Binder variants against the leucine-responsive regulatory protein

The target is the leucine-responsive regulatory protein from Pseudomonadota.

Target sequence: MMKLDAWDKKILTLLQRNNRLSQREIADRISLSPSAVNRRIAALEDAGVIKGSVSLVDASKVGRPITIMVQVTIENERLDLLEEDKQRFVNCPQVQQVYYVTGDFDFLLVINVRDMAEYDALTRELFFASGNIKSFRTIVSMQNAKQEMTVIIE

Starting binder sequence: SKREEKAKKVVKKIRDLLEKALKQKKFSEEEKFKVRKRIKELHKEFEEQTGGNAALLKQPPFRKLFIEFLSIAVEIILYLKEN

Predicted starting complex, target first:
């Protein structure tokens, strides 16, 4: 496991706020050379601390304004069936997040859809086509008060 | 069945809520809160009839009621967001 020093943490903090900062801009802000910043970023990428770079898109502004969380309970906890269910959820483009969880259900899904007709179609593919789904609870978000992918770095 | 009739009544209740909401063109934050709270109560009442049971929700009477209920709930949620 790579150990992060104070310079690494400053770089990560800056990049989480604005990934368009150049190595020079970062270097100026944290008082390192641009070559030192570049080497540290490369090391963070190689170690998987930086796992990728993407733009964050507001789903509601691209025609998918409905966020749904689904609590899924499976019928049979056999490892092969569990893995089949998990892969089916993971491979669905409308499903943004899949968690295998503790508690009184098995999976938590986060889904963004255009409308309820799309959700209806998804329930057929995700839940009804398989014989291994015992129940699911649909939770419609009324307000997405905070949906962030950043992590606090101290 | 008794479950089906209860679920139909809950769908009627949320449809009545939608019709009432559509008559109002602006909502204060307190009014929005009250409507949202009512949606939560009705959703809980609907789920009491099905328990989220996949086999039950797969079949036409409950599947149609389930989708209808959620569609109306979403319509209210979006209407409040815009007004």
């Amino acid at each position: 496991m790579m150990k992060l020093d104070a310079w690494d943490k400053k770089i990560l903090t800056l990049l989480q706020r604005n990934n368009r900062l150049s190595q020079r801009e970062i270097a100026d802000r944290i008082s390192l050379s641009p070559s030192a910043v570049n080497r540290r970023i490369a090391a963070l990428e190689d170690a998987g601390v930086i796992k990728g770079s993407v733009s964050l898109v507001d789903a509601s502004k691209v025609g998918r304004p409905i966020t749904i969380m689904v609590q899924v309970t499976i019928e049979n906890e056999r490892l092969d069936l569990l893995e089949e269910d998990k892969q089916r959820f993971v491979n669905c483009p409308q499903v943004q997040q899949v968690y295998y969880v503790t508690g009184d259900f098995d999976f938590l899904l986060v889904i963004n859809v255009r409308d309820m007709a799309e959700y209806d179609a998804l329930t057929r593919e995700l839940f009804f086509a398989s014989g291994n789904i015992k129940s699911f609870r649909t939770i419609v978000s009324m307000q997405n008060a905070k949906q962030e992918m950043t992590v606090i770095i101290e | 069945s008794k479950r089906e009739e209860k679920a139909k009544k809950v769908v009627k209740k949320i449809r009545d809520l939608l019709e009432k909401a559509l008559k109002q063109k602006k909502f204060s934050e307190e009014e929005k809160f009250k409507v949202r709270k009512r949606i939560k109560e009705l959703h809980k009442e609907f789920e009491e009839q099905t328990g989220g049971n996949a086999a039950l929700l797969k079949q036409p009477p409950f599947r149609k009621l389930f989708i209808e209920f959620l569609s109306i709930a979403v319509e209210i949620i979006l209407y409040l967001k815009e007004n």

None of these binders has been made or assayed; all structures and outcomes are computed predictions.

1. Our calculations indicate that I67Y and I77S, both in binder helix 4, together disfavor complex formation. In the starting binder, I67 lies against target D120 and I77 against target M142. The variant has no reliable pose, so its contacts are unknown. Tyrosine may be too bulky, or serine too small and polar to cover the methionine. The starting binder remains the parent sequence.

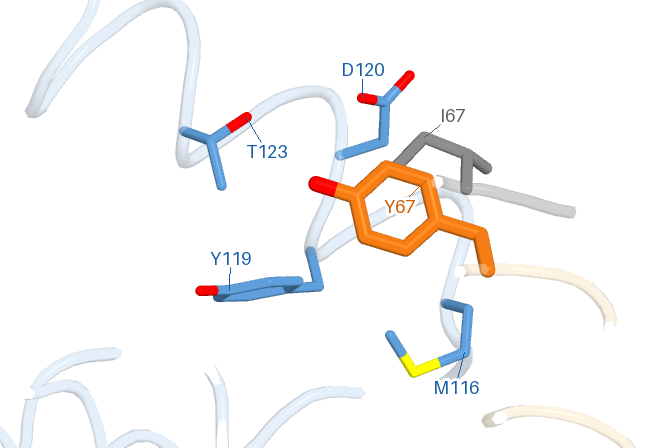
I67Y near target M116, Y119, D120 and T123, with the old side chain in gray, the new one in orange and target residues in blue. Throughout, dashed lines are the polar contacts of just the one model drawn; the discussion ignores those that don't recur across predictions.

2. The combination of N53W, A54I and I77Y is predicted to hurt binding. In a binder loop, N53 only grazes target K134 and S135, whereas tryptophan rests on K134. In helix 3, I54 keeps alanine's contacts with target I133 and F136 and its backbone hydrogen bond to K134, and adds F127 and F128. Binder Y77 still meets target M142, but binder R36 loses target Q143. The added hydrophobic contact brings no net benefit, and the replacements are dropped.

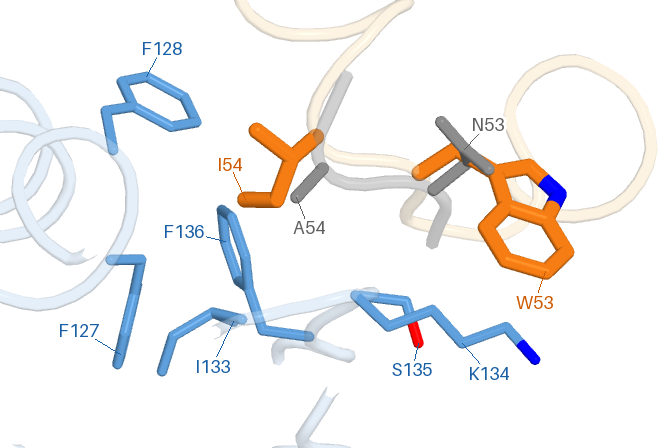
A54I and N53W with target F127, F128 and I133 through F136.

3. Per the model, binding after A54Q and K58I stays about level with the parent sequence. In helix 3, Q54 trades alanine's contacts for target R137, while I58 keeps target F128 and adds S135 and F136. The backbone hydrogen bonds from binder positions 52 and 54 to target F136 and K134 disappear. New packing, including binder I39 on target M142, may offset the losses. The parent sequence is unchanged.

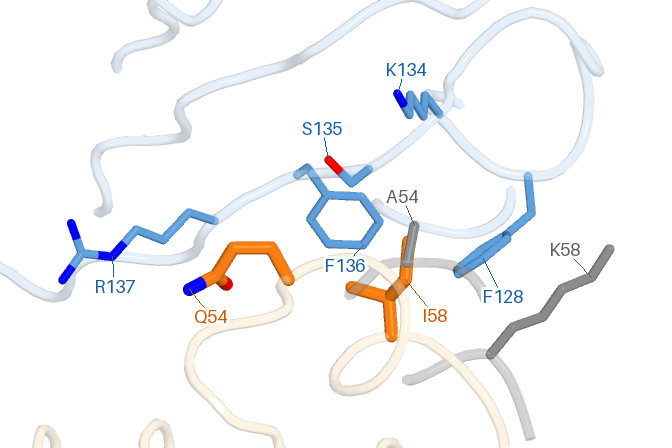
A54Q and K58I with target F128 and K134 through R137, the old binder overlaid on the new pose.

4. Calculations indicate that E47K, L57Y and R63Y together disfavor the complex. In the parent sequence, E47 in helix 2 forms a salt bridge with target R137, R63 in helix 4 forms another with target D120, and L57 in helix 3 sits against target F128 and F136. The variant cannot be placed with confidence and is dropped. Removing both charge pairs is a plausible cause, although the larger ring at 57 could contribute.

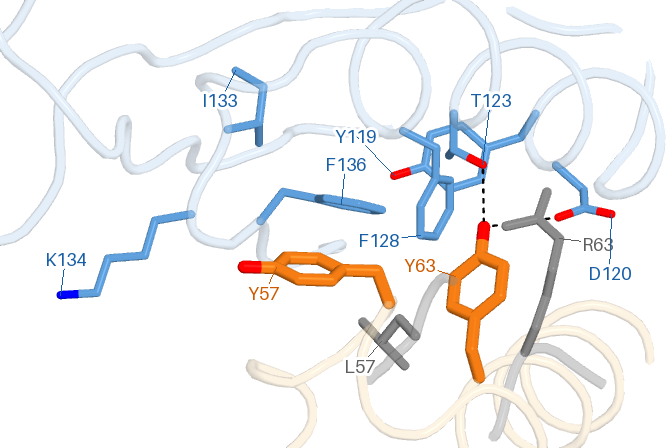
R63Y and L57Y among target residues including D120, T123, F128 and F136.

5. The F66H replacement is predicted to help binding. In helix 4, phenylalanine contacts target F136 and T138, while histidine keeps only F136. The contacts alone do not explain the gain, though a smaller, more polar ring may be easier to accommodate beside the threonine. F66H enters the parent sequence.

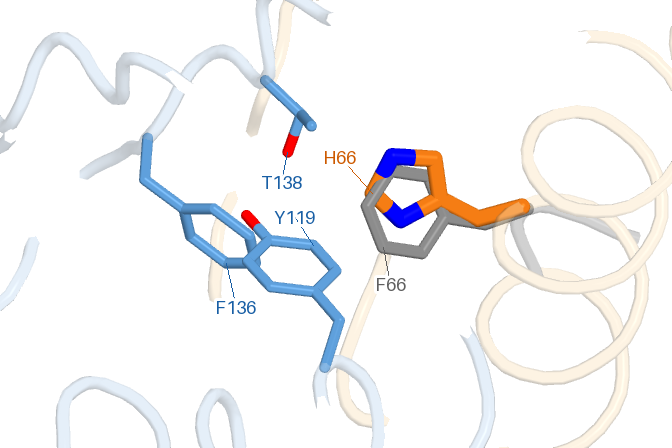
F66H beside target Y119, F136 and T138.

6. With L57I and R63N, modelled binding moves downward. Binder I57 keeps target F136 but loses F128. The short, neutral N63 gives up the salt bridge to target D120 and only brushes R124. Binder G52 also loses its backbone bond to target F136, and binder A54 its packing on target I133 and F136. Relieving the repulsion between binder R63 and target R124 apparently cannot make up for these losses. Neither replacement is kept.

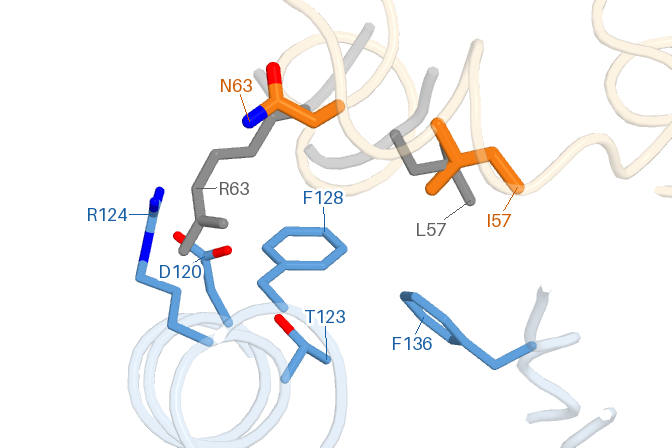
R63N and L57I with target D120, T123, R124, F128 and F136.

7. Our calculations indicate that A54Q with R63L strongly disfavors complex formation. Binder Q54 lies against target S135, abandoning I133, F136 and the backbone bond to K134. Binder L63 reaches target F128 but cannot pair with D120, and the backbone bond from binder G52 is lost too. A54Q is tolerated in variant 3, which casts suspicion on R63L, but the different backgrounds prevent a firm assignment. The parent sequence stands.

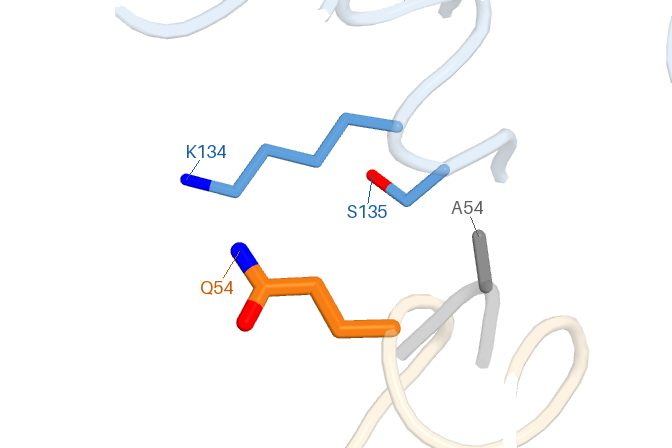
A54Q near target K134 and S135, the old binder overlaid on the new pose.

8. Making L57I, L70I and L78I together is expected to hurt binding. Binder I57 loses target F128 and scarcely reaches F136. In helix 4, I70 keeps target M116 but exchanges Y119 and T138 for V140, while position 78 has no lasting contact either way. Isoleucine is about as hydrophobic as leucine but branches nearer the backbone, so shape or helix preference probably matters here. All three leucines stay.

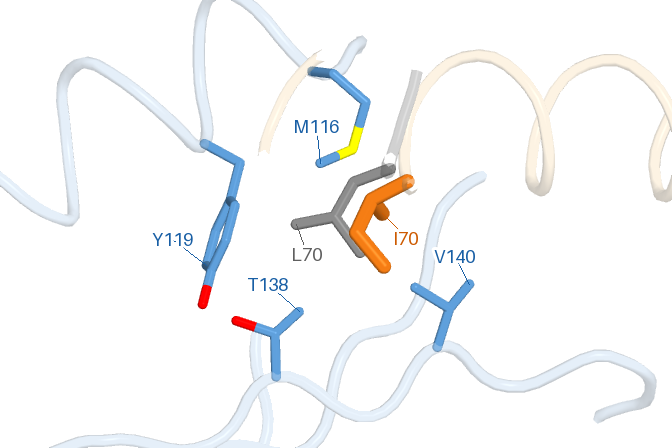
L70I with target M116, Y119, T138 and V140.

9. Per the model, binding after N53H and L57M falls below that of the parent sequence. Binder H53 settles against target R137, and M57 holds target F136 without F128. Both backbone bonds from binder G52 and A54 are lost, suggesting that this segment shifts along the target strand. New contacts from binder I39 and L78 to target M142 and P65 seem not to compensate, and the variant is set aside.

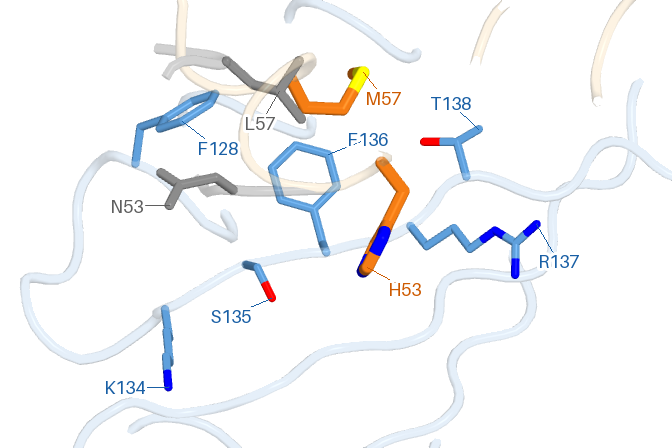
L57M and N53H with target F128 and K134 through T138.

10. Calculations indicate that E47L alone strongly disfavors the complex. Leucine removes the helix 2 carboxylate that pairs with target R137, and no dependable pose emerges. Because the replacement is isolated, the result points directly to position 47, where a hydrocarbon side chain presumably leaves the target's positive charge without a partner. E47 is retained.

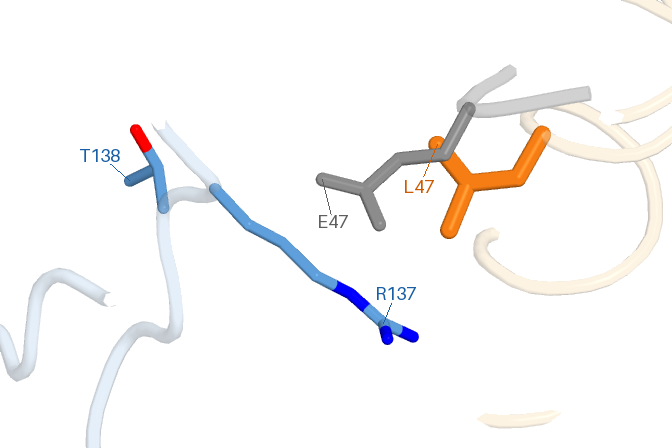
E47L beside target R137 and T138.

11. The G52N and K58A pair is predicted to help binding. In the binder loop, N52 preserves glycine's backbone bond to target F136 and adds packing against F136 and R137. Binder A58 still touches target F128, and binder I39 gains target M142. Asparagine may fill space along the strand, while alanine may steady helix 3, but their contributions cannot be separated. Both join the parent sequence.

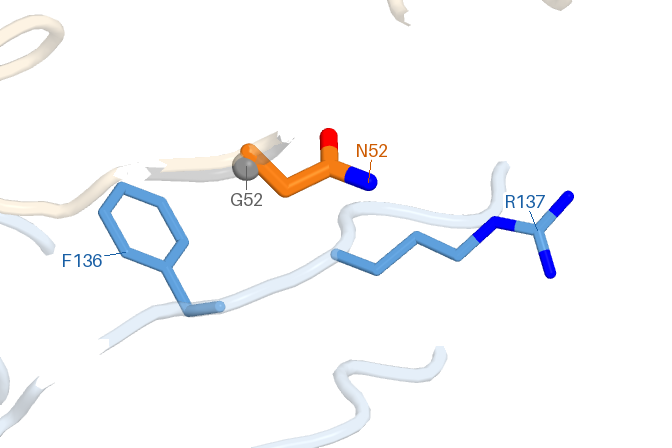
G52N beside target F136 and R137.

12. After N53K, S71A and L78Q, modelled binding moves upward. Binder K53 skims target K134 and S135 just as asparagine does. In helix 4, A71 keeps serine's contact with target M116, and Q78 comes just within reach of target P65. These small differences do not explain the gain, although alanine plausibly suits both the helix and the nonpolar methionine. All three replacements are carried forward.

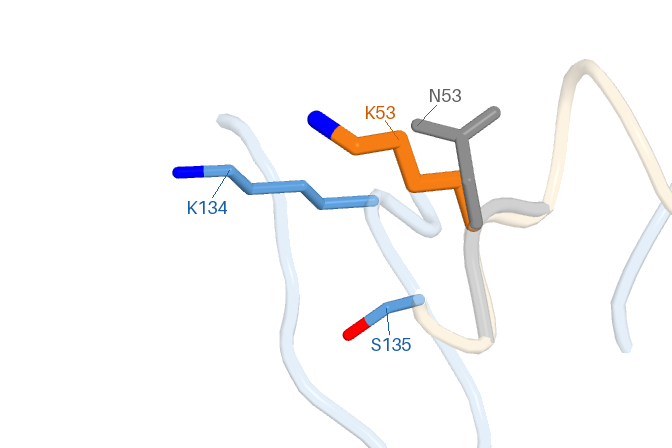
N53K near target K134 and S135.

13. Our calculations indicate that A54G with I77L strongly disfavors complex formation, and the variant's pose is uncertain. Glycine removes the binder methyl group lying against target I133 and F136, and may loosen the backbone that bonds to target K134. Leucine at 77 reshapes the side chain that meets target M142. Either could contribute, and the parent sequence keeps A54 and I77.

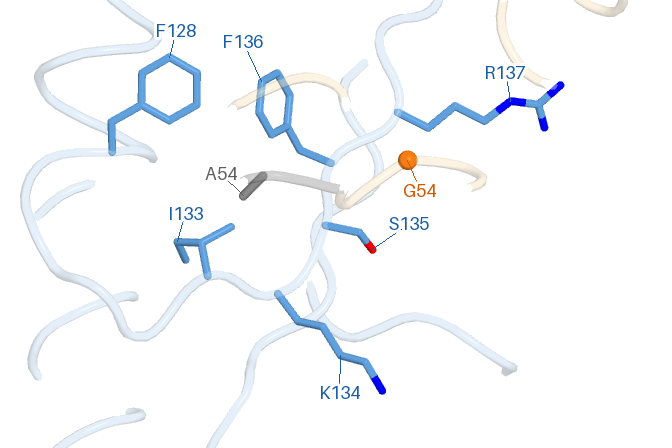
A54G with target F128 and I133 through R137, the variant overlaid on the earlier design's pose.

14. The K2R and S28T replacements are predicted to be roughly neutral for binding. Binder position 2 lies in helix 1 and position 28 in a loop, and neither has a persistent target contact before or after. That fits conservative replacements outside the interface. Neither is adopted.

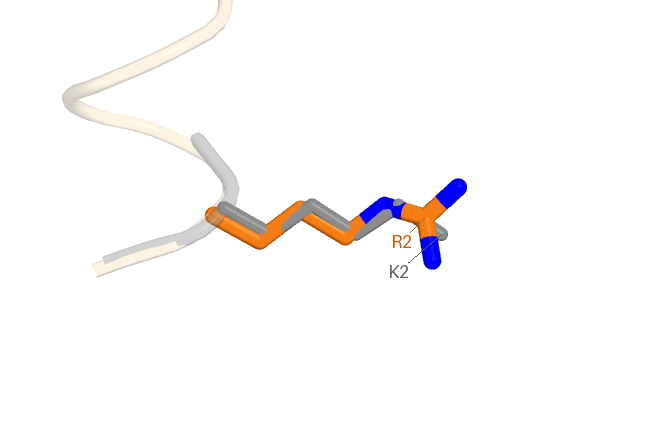
K2R, with no target residue close enough to be drawn.

15. Per the model, binding after E47D, N52Q and V74F drops sharply. The shorter binder D47 keeps the salt bridge to target R137 but no longer packs against it, while Q52 reproduces asparagine's contacts. In helix 4, V74 fits among target I66, M116 and V140, whereas F74 touches only I66. The ring may be too large for this site, though it cannot be blamed alone. A new hydrogen bond from binder K81 to the target M142 backbone does not rescue the variant, which is dropped.

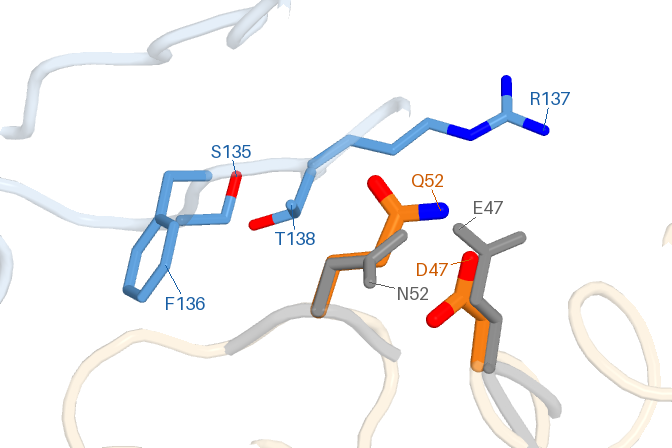
N52Q and E47D with target S135 through T138.

16. Calculations indicate that E47K with A54G heavily disfavors the complex. No trustworthy pose is available, but lysine would put a positive charge near target R137, and glycine would remove the packing against target I133 and F136. The result agrees with variants 4 and 13, without isolating either replacement. The parent sequence is unchanged.

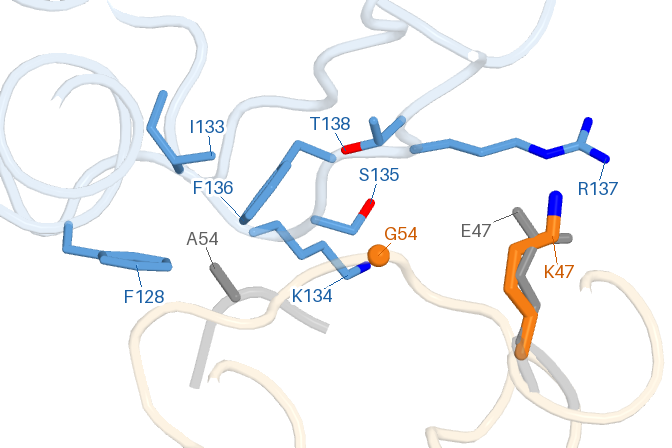
A54G and E47K with target F128 and I133 through T138, the variant overlaid on the earlier design's pose.

17. The E47Q replacement is predicted to hurt binding. Glutamine gives up both the salt bridge and the packing with target R137, and instead hydrogen bonds to the backbone of target T138. Since it is nearly the size of glutamate, the missing charge is the likely cause. Its ability to make a polar contact may explain why the penalty is milder than for leucine. E47 stays.

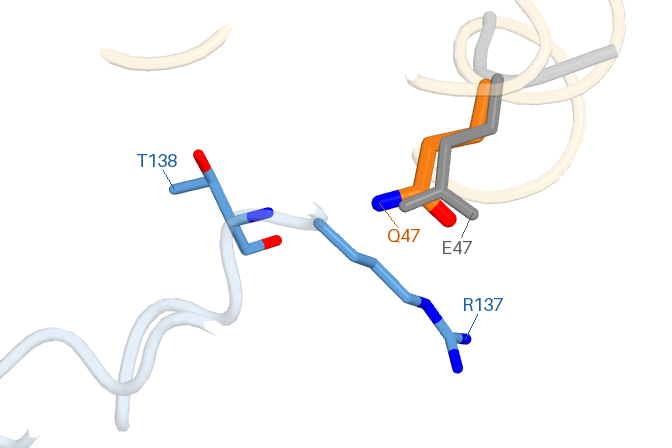
E47Q beside target R137 and T138.

18. With L57V and A58R, modelled binding moves far downward. Helix 3 appears to reposition: binder V57 contacts target F127, F128, I133 and F136 and forms a backbone bond to K134, while binder R58 leaves target F128 and only grazes E75. Binder A55 takes over the backbone bond to target F136 from N52, and both N52 and E47 of the binder stop packing on target R137. The new arrangement seems a poor substitute for the old one, and it is not kept.

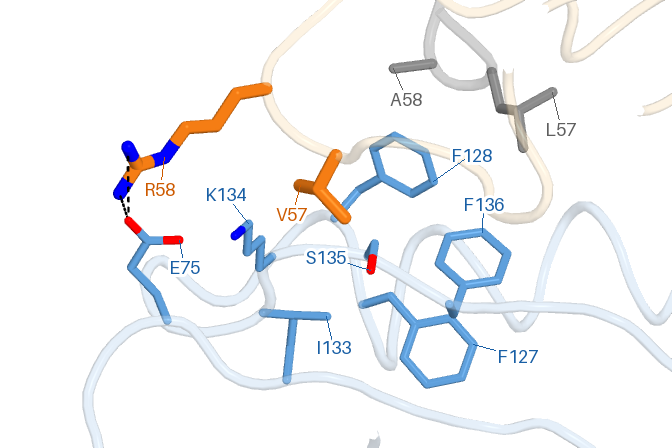
L57V and A58R with target E75, F127, F128 and I133 through F136, the old binder overlaid on the new pose.

19. Our calculations indicate that K20E is about neutral toward complex formation. Neither lysine nor glutamate at this helix 1 position makes steady contact with the target, which probably explains why reversing the charge matters so little. The parent sequence keeps K20.

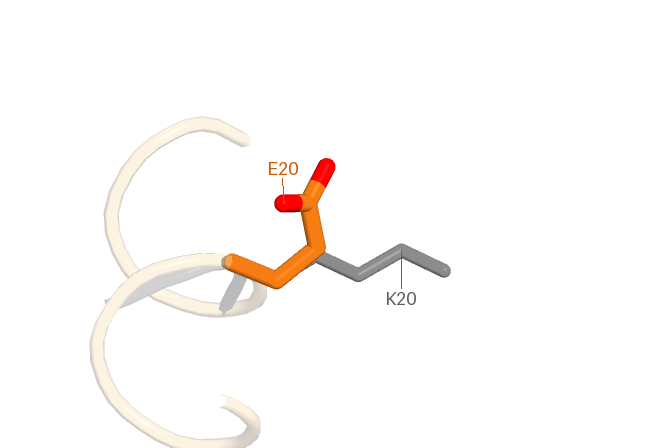
K20E, with no target residue near enough to be shown.

The best design overall is variant 12, which carries G52N, N53K, K58A, F66H, S71A and L78Q. It is predicted to bind far better than the starting binder, and its interface is modelled with confidence.

Final binder sequence: SKREEKAKKVVKKIRDLLEKALKQKKFSEEEKFKVRKRIKELHKEFEEQTGNKAALLAQPPFRKLHIEFLAIAVEIIQYLKEN

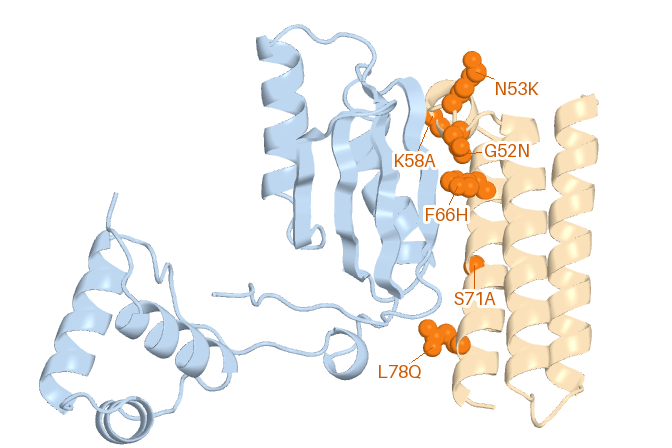
The final complex, with the target in pale blue, the binder in pale orange and side chains that differ from the start as orange spheres.

The predictions favor a binder that combines charge pairs, backbone hydrogen bonds and closely fitted hydrophobic side chains. The clearest preference is glutamate at binder position 47, opposite target R137, since both leucine and glutamine fare worse on their own. Arginine at 63, paired with target D120, also appears preferred, though that evidence comes from combined replacements.

Along the target strand, binder N52 and A54 bond to the backbone of target F136 and K134. Alanine seems the best size at 54, with leucine at 57 covering target F128 and F136, and alanine sufficient at 58. In helix 4, the model prefers histidine to phenylalanine at 66. Binder L70, A71 and V74 supply aliphatic side chains for the patch around target M116, while binder R36, I39, K40 and I77 surround target M142.

The predictions argue against removing or reversing the charge at binder position 47. With less certainty, because these replacements come in groups, they also discourage glycine at 54, a large ring at 74, and replacing L57, R63, L70 or I77. Extra contacts alone do not reliably improve predicted binding, particularly when they displace the backbone bonds at binder positions 52 and 54.